# Side-chain substitutions in a minibinder for a nucleotidyl transferase domain protein

The target was a polymerase nucleotidyl transferase domain-containing protein from Verrucomicrobiota, possibly a single domain of it.

Target sequence: MHRTHHNRRRPRANRRLPLRLWHPDVPGPLWNGTKRVRSKQISAYCRVVARESQPQRIILFGSYAAGSATPESDVDLIVVMPFQGSPTDQVVKIRGRAEAPFPMDLLVWKPGRMRRQDSFTRSVLREGKVMYEARHA

Starting binder sequence: QSEREEYKIELVKKLMELLKENKDDEEQREFLIREIFHVMRNMGSSPAARELYREVQRLLESLQ

The predicted pose of the binder on its target:
């Protein structure tokens, strides 16, 4: 749902709007005009994911966790859970059971990934916010 | 970076396959189109991203 401004007239113009918005010469779309996604919306979405996919943990990272998000920012989430097959197959399942009402970049980690010492894992553990954690893990 | 881009390309291609399989279900079709849009939103302009953009456009045109 976008609208380019406060104008309620959105062109249903076409299937090309989403694709043009990642084009390097066109700025990315603003999710809700000039506003960032609200904390309450992120928390509510994480509760839906927790219910529908029963992960061990959900971690918010990136600009929303750091407090530096802009209206162009995606919400960055990591869902920690066991799964079989590729990570992208599991992400498709999670997204299909819980549609986010905002732009989102979702990753899935097996529980063992939390112990890796690479710089990205370290950054997530240091700067991320735990949005959900299962009790029996 | 390029690992995140490869991940997003793979994800979009899986969503495209689901879109083809569910094209006659209006609710699923619209949901899958929104998901593809959200994943591609900030992918940049590498040759691989541009090729993916063209593939998605061809798919969407075929659904008209």

All structures and binding outcomes described here were predicted by computation, and none was measured.

Trial 1. Q28L replaced Gln28, in the binder's second helix, which had no stable contact with the target. Computed binding went down sharply. Leucine found no partner either, but the binder shifted and its Lys14 lost hydrogen bonds to target Ser86 and Thr88. Nothing at position 28 itself explained the loss, and the starting design remained the parent sequence.

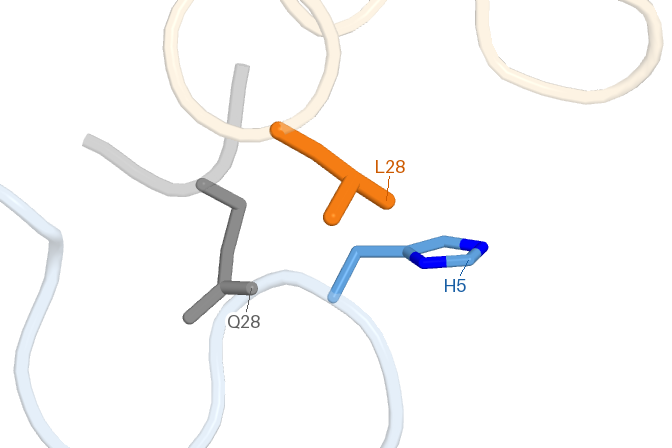
Q28L near target His5, with the old side chain in gray, the new one in orange and target residues in blue. Each close-up shows one of several predicted models, with close polar atoms joined by dashes; the text follows the consensus of the predictions, so the two can differ.

Trial 2. R4Q changed an arginine in the binder's first helix that formed salt bridges with target Asp76 and Asp105. The calculation strongly disfavored the substitution. Neutral Gln4 made no lasting contact, and new contacts elsewhere did not compensate. In this parent sequence, at least, the charge pairing appeared to matter.

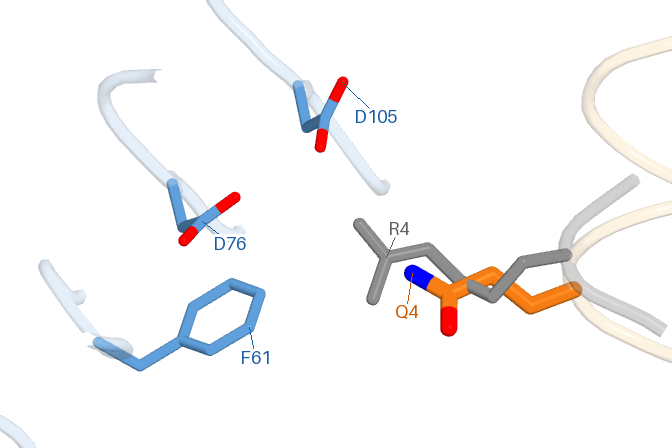
R4Q with target Phe61, Asp76 and Asp105.

Trial 3. N42D altered binder Asn42, a loop residue hydrogen-bonded to the side chain of target Asp74 and the backbone of Glu72. Computed binding fell steeply. Both bonds disappeared, the binder moved, and the new carboxylate lay close to that of Asp74. Repulsion between like charges was the probable cause.

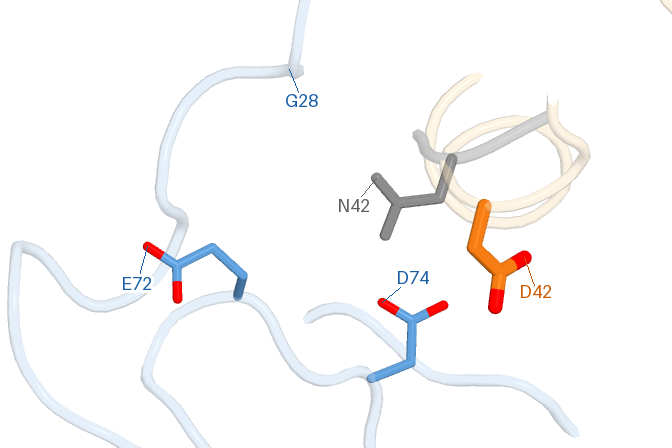
N42D with target Gly28, Glu72 and Asp74.

Trial 4. K14D reversed the charge of Lys14 in the binder's first helix. The lysine hydrogen-bonded to target Ser86 and Thr88, packed against Thr88 and Asp89, and formed a salt bridge with Asp89. The variant was heavily disfavored by the calculation, and no reliable binding arrangement emerged. A short, acidic side chain presumably could neither reach the hydroxyl groups nor pair with Asp89.

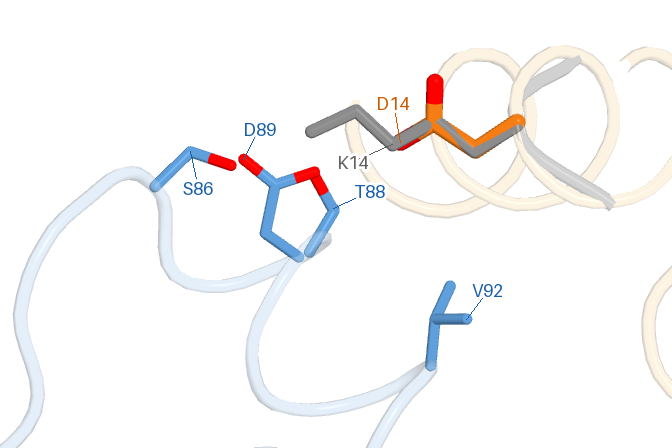
K14D with target Ser86, Thr88, Asp89 and Val92, the variant superimposed on the earlier design's pose.

Trial 5. L15F exchanged a leucine in the binder's first helix that only grazed target Val92. Computed binding went up. Phe15 packed against Val92 and Arg95, and as the binder resettled, its Lys14 also reached Val92. The larger, flat ring probably covered helix surface that leucine had left exposed, including the nonpolar stem of the arginine. This variant became the parent sequence.

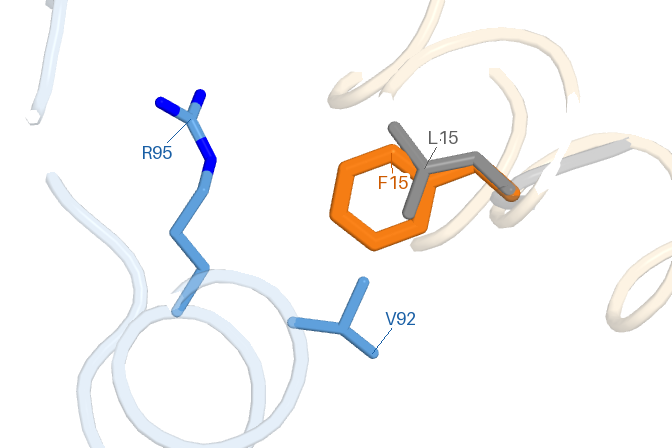
L15F with target Val92 and Arg95, the old binder superimposed on the new pose.

Trial 6. N42I removed the binder's loop amide that hydrogen-bonded to target Glu72 and Asp74. Computed binding was essentially unchanged, and the substitution was not kept. Ile42 packed against target Asp74 and Asp105, while the binder shifted and lost hydrogen bonds from Lys14 and Arg41. Packing may have offset these losses, which suggested that aspartate had suffered in trial 3 mainly for its charge.

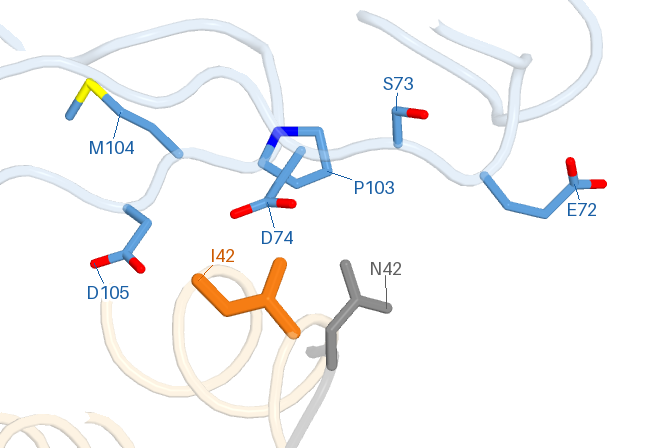
N42I with target Glu72, Asp74, Pro103 and Asp105.

Trial 7. F15M replaced the binder's ring that lay against target Val92 and Arg95. The result was a large drop in computed binding. Methionine only brushed those residues, and binder Lys14 lost its hold on target Ser86 and Val92 and its hydrogen bond to Thr88. Taken with leucine, this implied that the site needed the breadth of a ring as well as hydrophobicity.

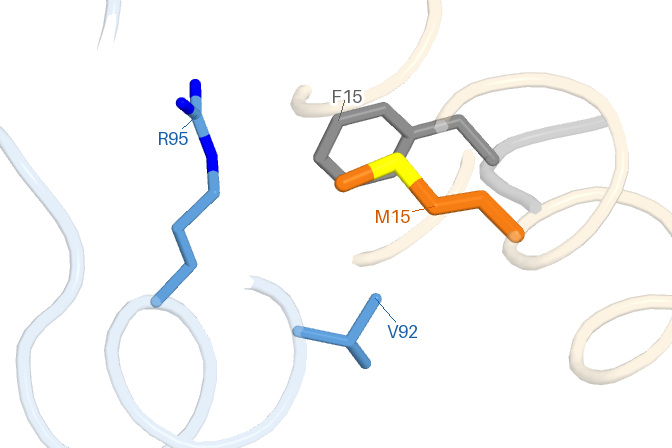
F15M with target Val92 and Arg95.

Trial 8. E10M changed a glutamate in the binder's first helix that packed against target Thr88 and hydrogen-bonded to it. The calculation disfavored this by a wide margin. Met10 kept only a faint contact with Thr88, and the hydrogen bonds from binder Lys14 to target Ser86 and Thr88 vanished too. Lying one helical turn from Lys14, the glutamate may have held the lysine in position as well as engaging the threonine.

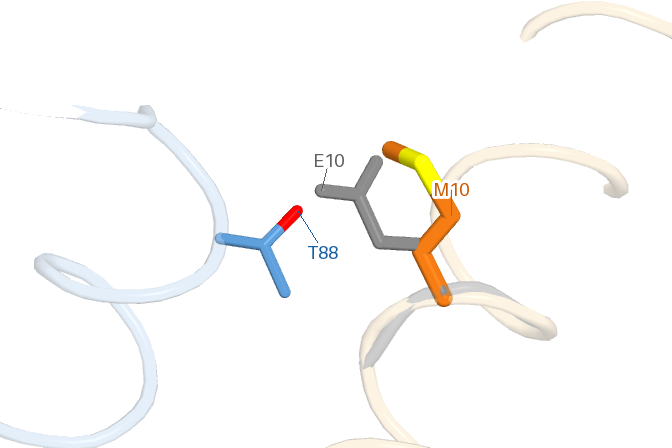
E10M with target Thr88, the old binder superimposed on the new pose.

Trial 9. L18M substituted a leucine in the binder's first helix that made marginal contact with target Val92. Computed binding went down. Met18 did pack against Val92, and binder Ile33 and Phe37 picked up contacts with target Leu17 and Trp22. However, the binder moved and its Lys14 lost the hydrogen bonds to target Ser86 and Thr88, so the added packing may have cost a better fit nearby.

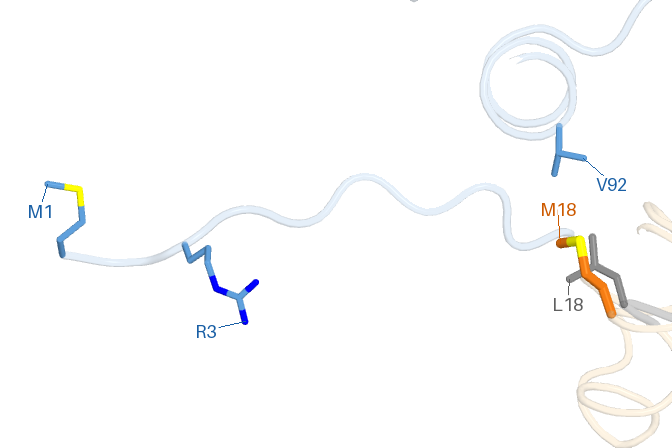
L18M with target Met1, Arg3 and Val92.

Trial 10. L11Y changed Leu11, in the binder's first helix, which rested on target Val91. Computed binding dropped sharply, and the variant could not be placed on the target with confidence. A likely reason was that a long, rigid ring with a polar tip did not fit a nonpolar space suited to leucine.

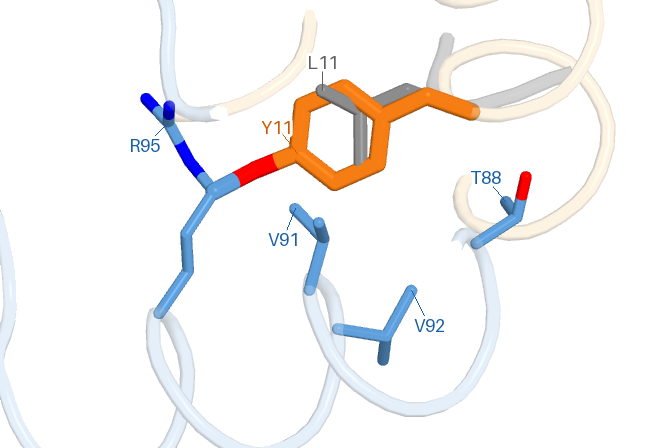
L11Y with target Thr88, Val91, Val92 and Arg95.

Trial 11. R34K exchanged an arginine in the binder's second helix that formed a salt bridge with target Glu99. The calculation showed no clear preference, and arginine stayed. In a shifted pose, Lys34 preserved the salt bridge, packed against Glu99 and hydrogen-bonded to the backbone of target Ala100. Either positive side chain seemed adequate.

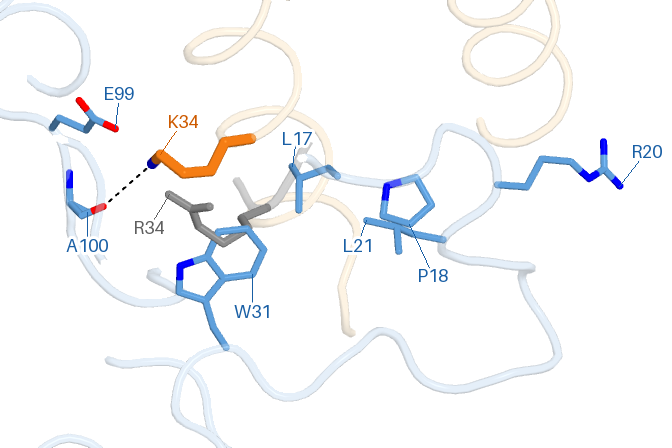
R34K with target residues including Leu17, Trp31, Glu99 and Ala100.

Trial 12. Y7W replaced Tyr7 in the binder's first helix, which packed against target Thr88 and Leu107 and hydrogen-bonded to the backbone of the strand residue Leu106. The substitution was strongly disfavored by the calculation. Tryptophan retained only the Leu107 contact. Binder Leu11 gained packing on Thr88, but Lys14 lost its hydrogen bonds. Tyrosine probably suited the site because its ring could pack while its hydroxyl reached the strand.

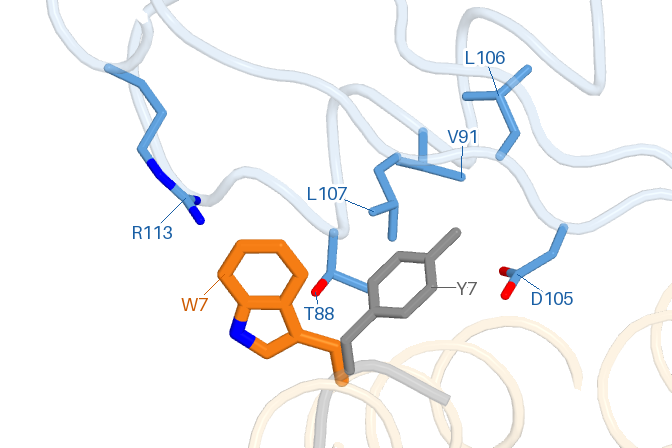
Y7W with target Thr88, Val91, Leu106 and Leu107.

Trial 13. E26Y altered a binder loop glutamate with no persistent target contact. Computed binding declined. Tyr26 likewise engaged nothing, yet the binder shifted, losing hydrogen bonds from its Lys14 to target Ser86 and Thr88 and from its Arg41 to the backbone of target Pro71. The contacts did not reveal how the change spread so far.

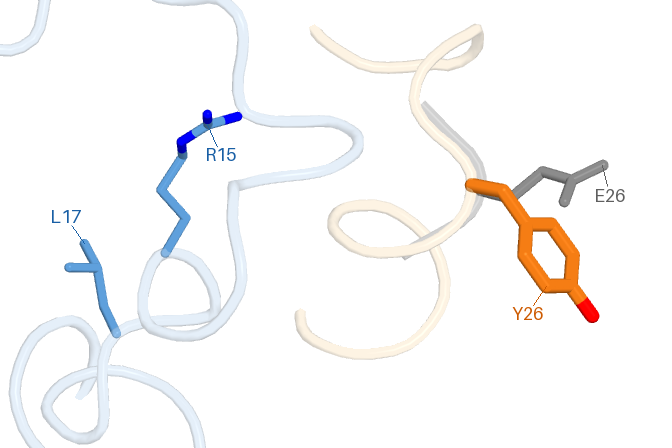
E26Y with target Arg15 and Leu17.

Trial 14. E35Q neutralized a glutamate in the binder's second helix that formed a salt bridge with target Arg95 but also sat near target Glu99. The calculation favored the substitution. With some repositioning of the binder, Gln35 hydrogen-bonded to both residues. An amide can accept a hydrogen bond from arginine and donate one to glutamate, and this, with relief of the repulsion, probably outweighed the lost salt bridge. The variant, carrying L15F+E35Q, became the parent sequence.

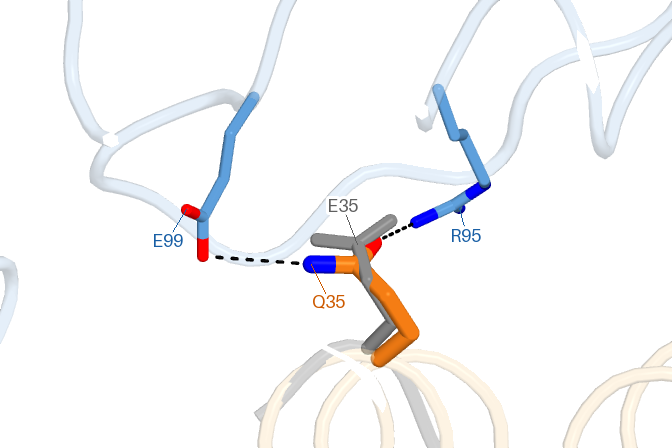
E35Q with target Arg95 and Glu99.

Trial 15. N22Y replaced a binder loop asparagine that lightly touched target Arg16. Computed binding held level, and the parent sequence was retained. Tyr22 merely skimmed target Met1, while binder Arg41 traded packing on target Trp31 for contacts with Pro71 and Glu72. This peripheral position apparently offered the ring little to bind.

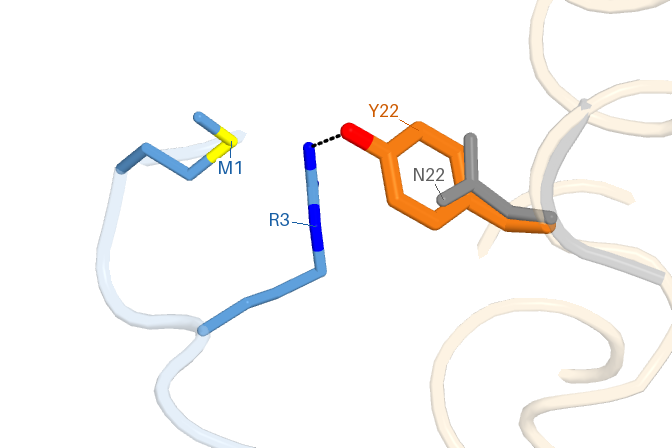
N22Y with target Met1 and Arg3, the old binder superimposed on the new pose.

Trial 16. F31L changed Phe31, in the binder's second helix, which packed against target Leu19, Arg95, Gly96 and Glu99. Computed binding went down steeply. Leucine kept just a glancing contact with Glu99, the binder shifted, and its Gln35 lost the hydrogen bond to that glutamate. Glycine leaves an open patch on a helix, which the flat ring probably covered better than a smaller, branched side chain could.

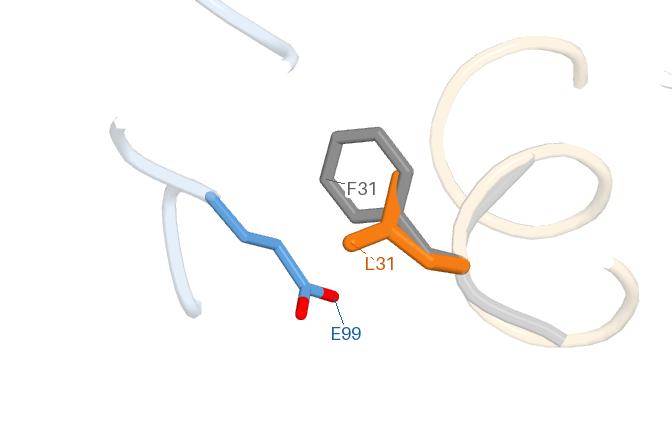
F31L with target Glu99, the old binder superimposed on the new pose.

Trial 17. R4Q was applied again, now with L15F+E35Q present and binder Arg4 still paired with target Asp76 and Asp105. This time computed binding hardly moved, and arginine was retained. Gln4 lost the salt bridges and scarcely reached Asp105. The contrast with trial 2 suggested that a better-anchored interface depended less on these charges, although the contacts did not establish this.

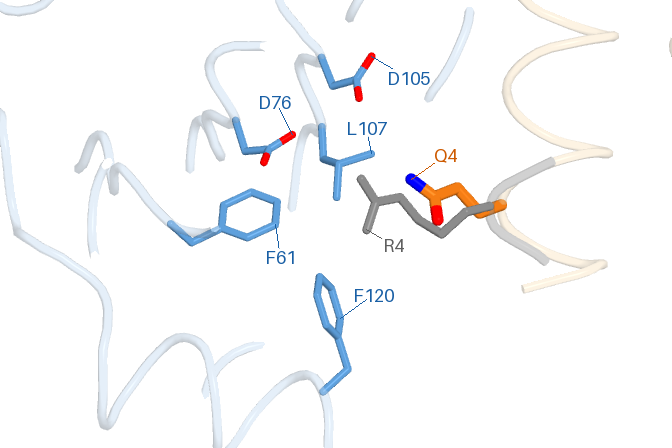
R4Q with target Phe61, Asp76, Asp105, Leu107 and Phe120.

Trial 18. F37L replaced Phe37 in the binder's second helix. It had packed against target Pro18 and Leu21 in the starting design but had no consistent partner in the current parent sequence. The variant was neither favored nor disfavored by the calculation and was not adopted. Leu37 packed against target Leu21, and binder Arg41 regained its hydrogen bond to the Pro71 backbone. Contacts with this stretch of the target seemed to contribute little.

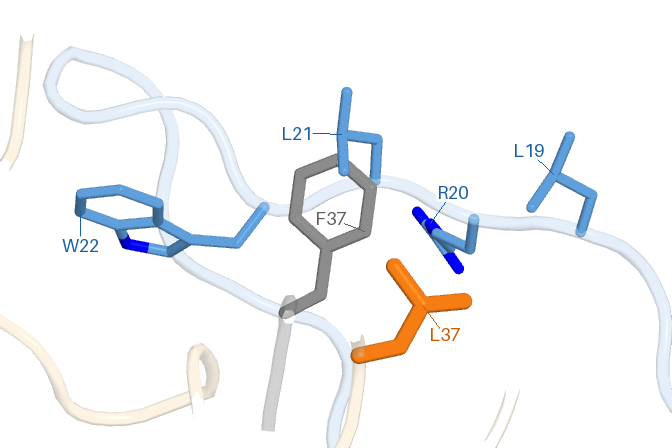
F37L with target Leu19, Arg20, Leu21 and Trp22.

Trial 19. E10H substituted the binder glutamate that packed against and hydrogen-bonded to target Thr88. Computed binding went down, and the parent sequence stood. His10 preserved both interactions, perhaps explaining a milder loss than with methionine, but binder Lys14 again lost its hydrogen bonds to target Ser86 and Thr88. Both variants were consistent with the negative charge of Glu10 helping to orient that lysine.

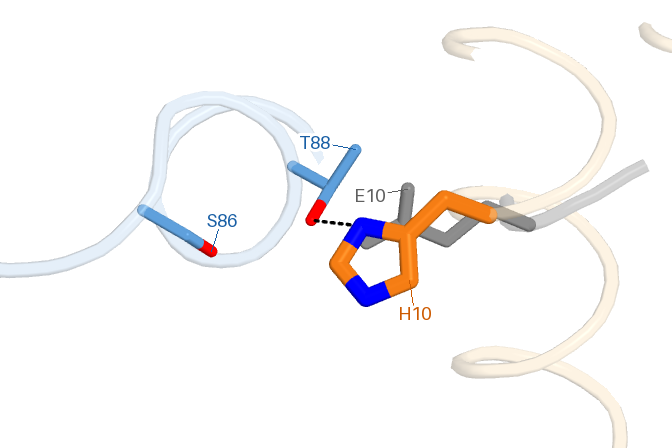
E10H with target Ser86 and Thr88.

The best design overall carried L15F+E35Q. Its computed binding was far above that of the starting design, and its interface was predicted with confidence.

Final binder sequence: QSEREEYKIELVKKFMELLKENKDDEEQREFLIRQIFHVMRNMGSSPAARELYREVQRLLESLQ

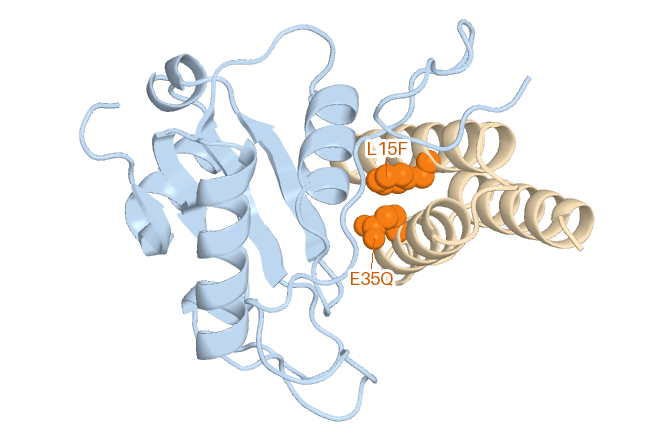
The whole final complex, with the target in pale blue, the binder in pale orange and the side chains that differ from the start as orange spheres.

The predictions favored a binder that covered the target helix around Thr88 to Gly96 with closely matched side chains. On the binder, this meant phenylalanine at 15 against Val92 and Arg95, phenylalanine at 31 over Gly96, leucine at 11 against Val91, and tyrosine at 7 reaching the Leu106 backbone. Smaller residues at 15 and 31 were disfavored, as were bulkier ones at 7 and 11.

Among the binder's polar positions, the predictions favored Lys14, facing target Ser86, Thr88 and Asp89, with Glu10 beside it. Many disfavored variants lost the hydrogen bonds of Lys14, although N42I lost them without a net penalty. Between target Arg95 and Glu99, a neutral amide at binder position 35 was preferred, while position 34 accepted arginine or lysine opposite Glu99. The target's acidic patch of Asp74, Asp76 and Asp105 was met by binder Arg4, Lys8 and Arg41, though Arg4 became dispensable later and the other two were never varied. The predictions argued against negative charge at binder positions 14 and 42, and gave no support to hydrophobic substitutions at the peripheral positions 22, 26 and 28.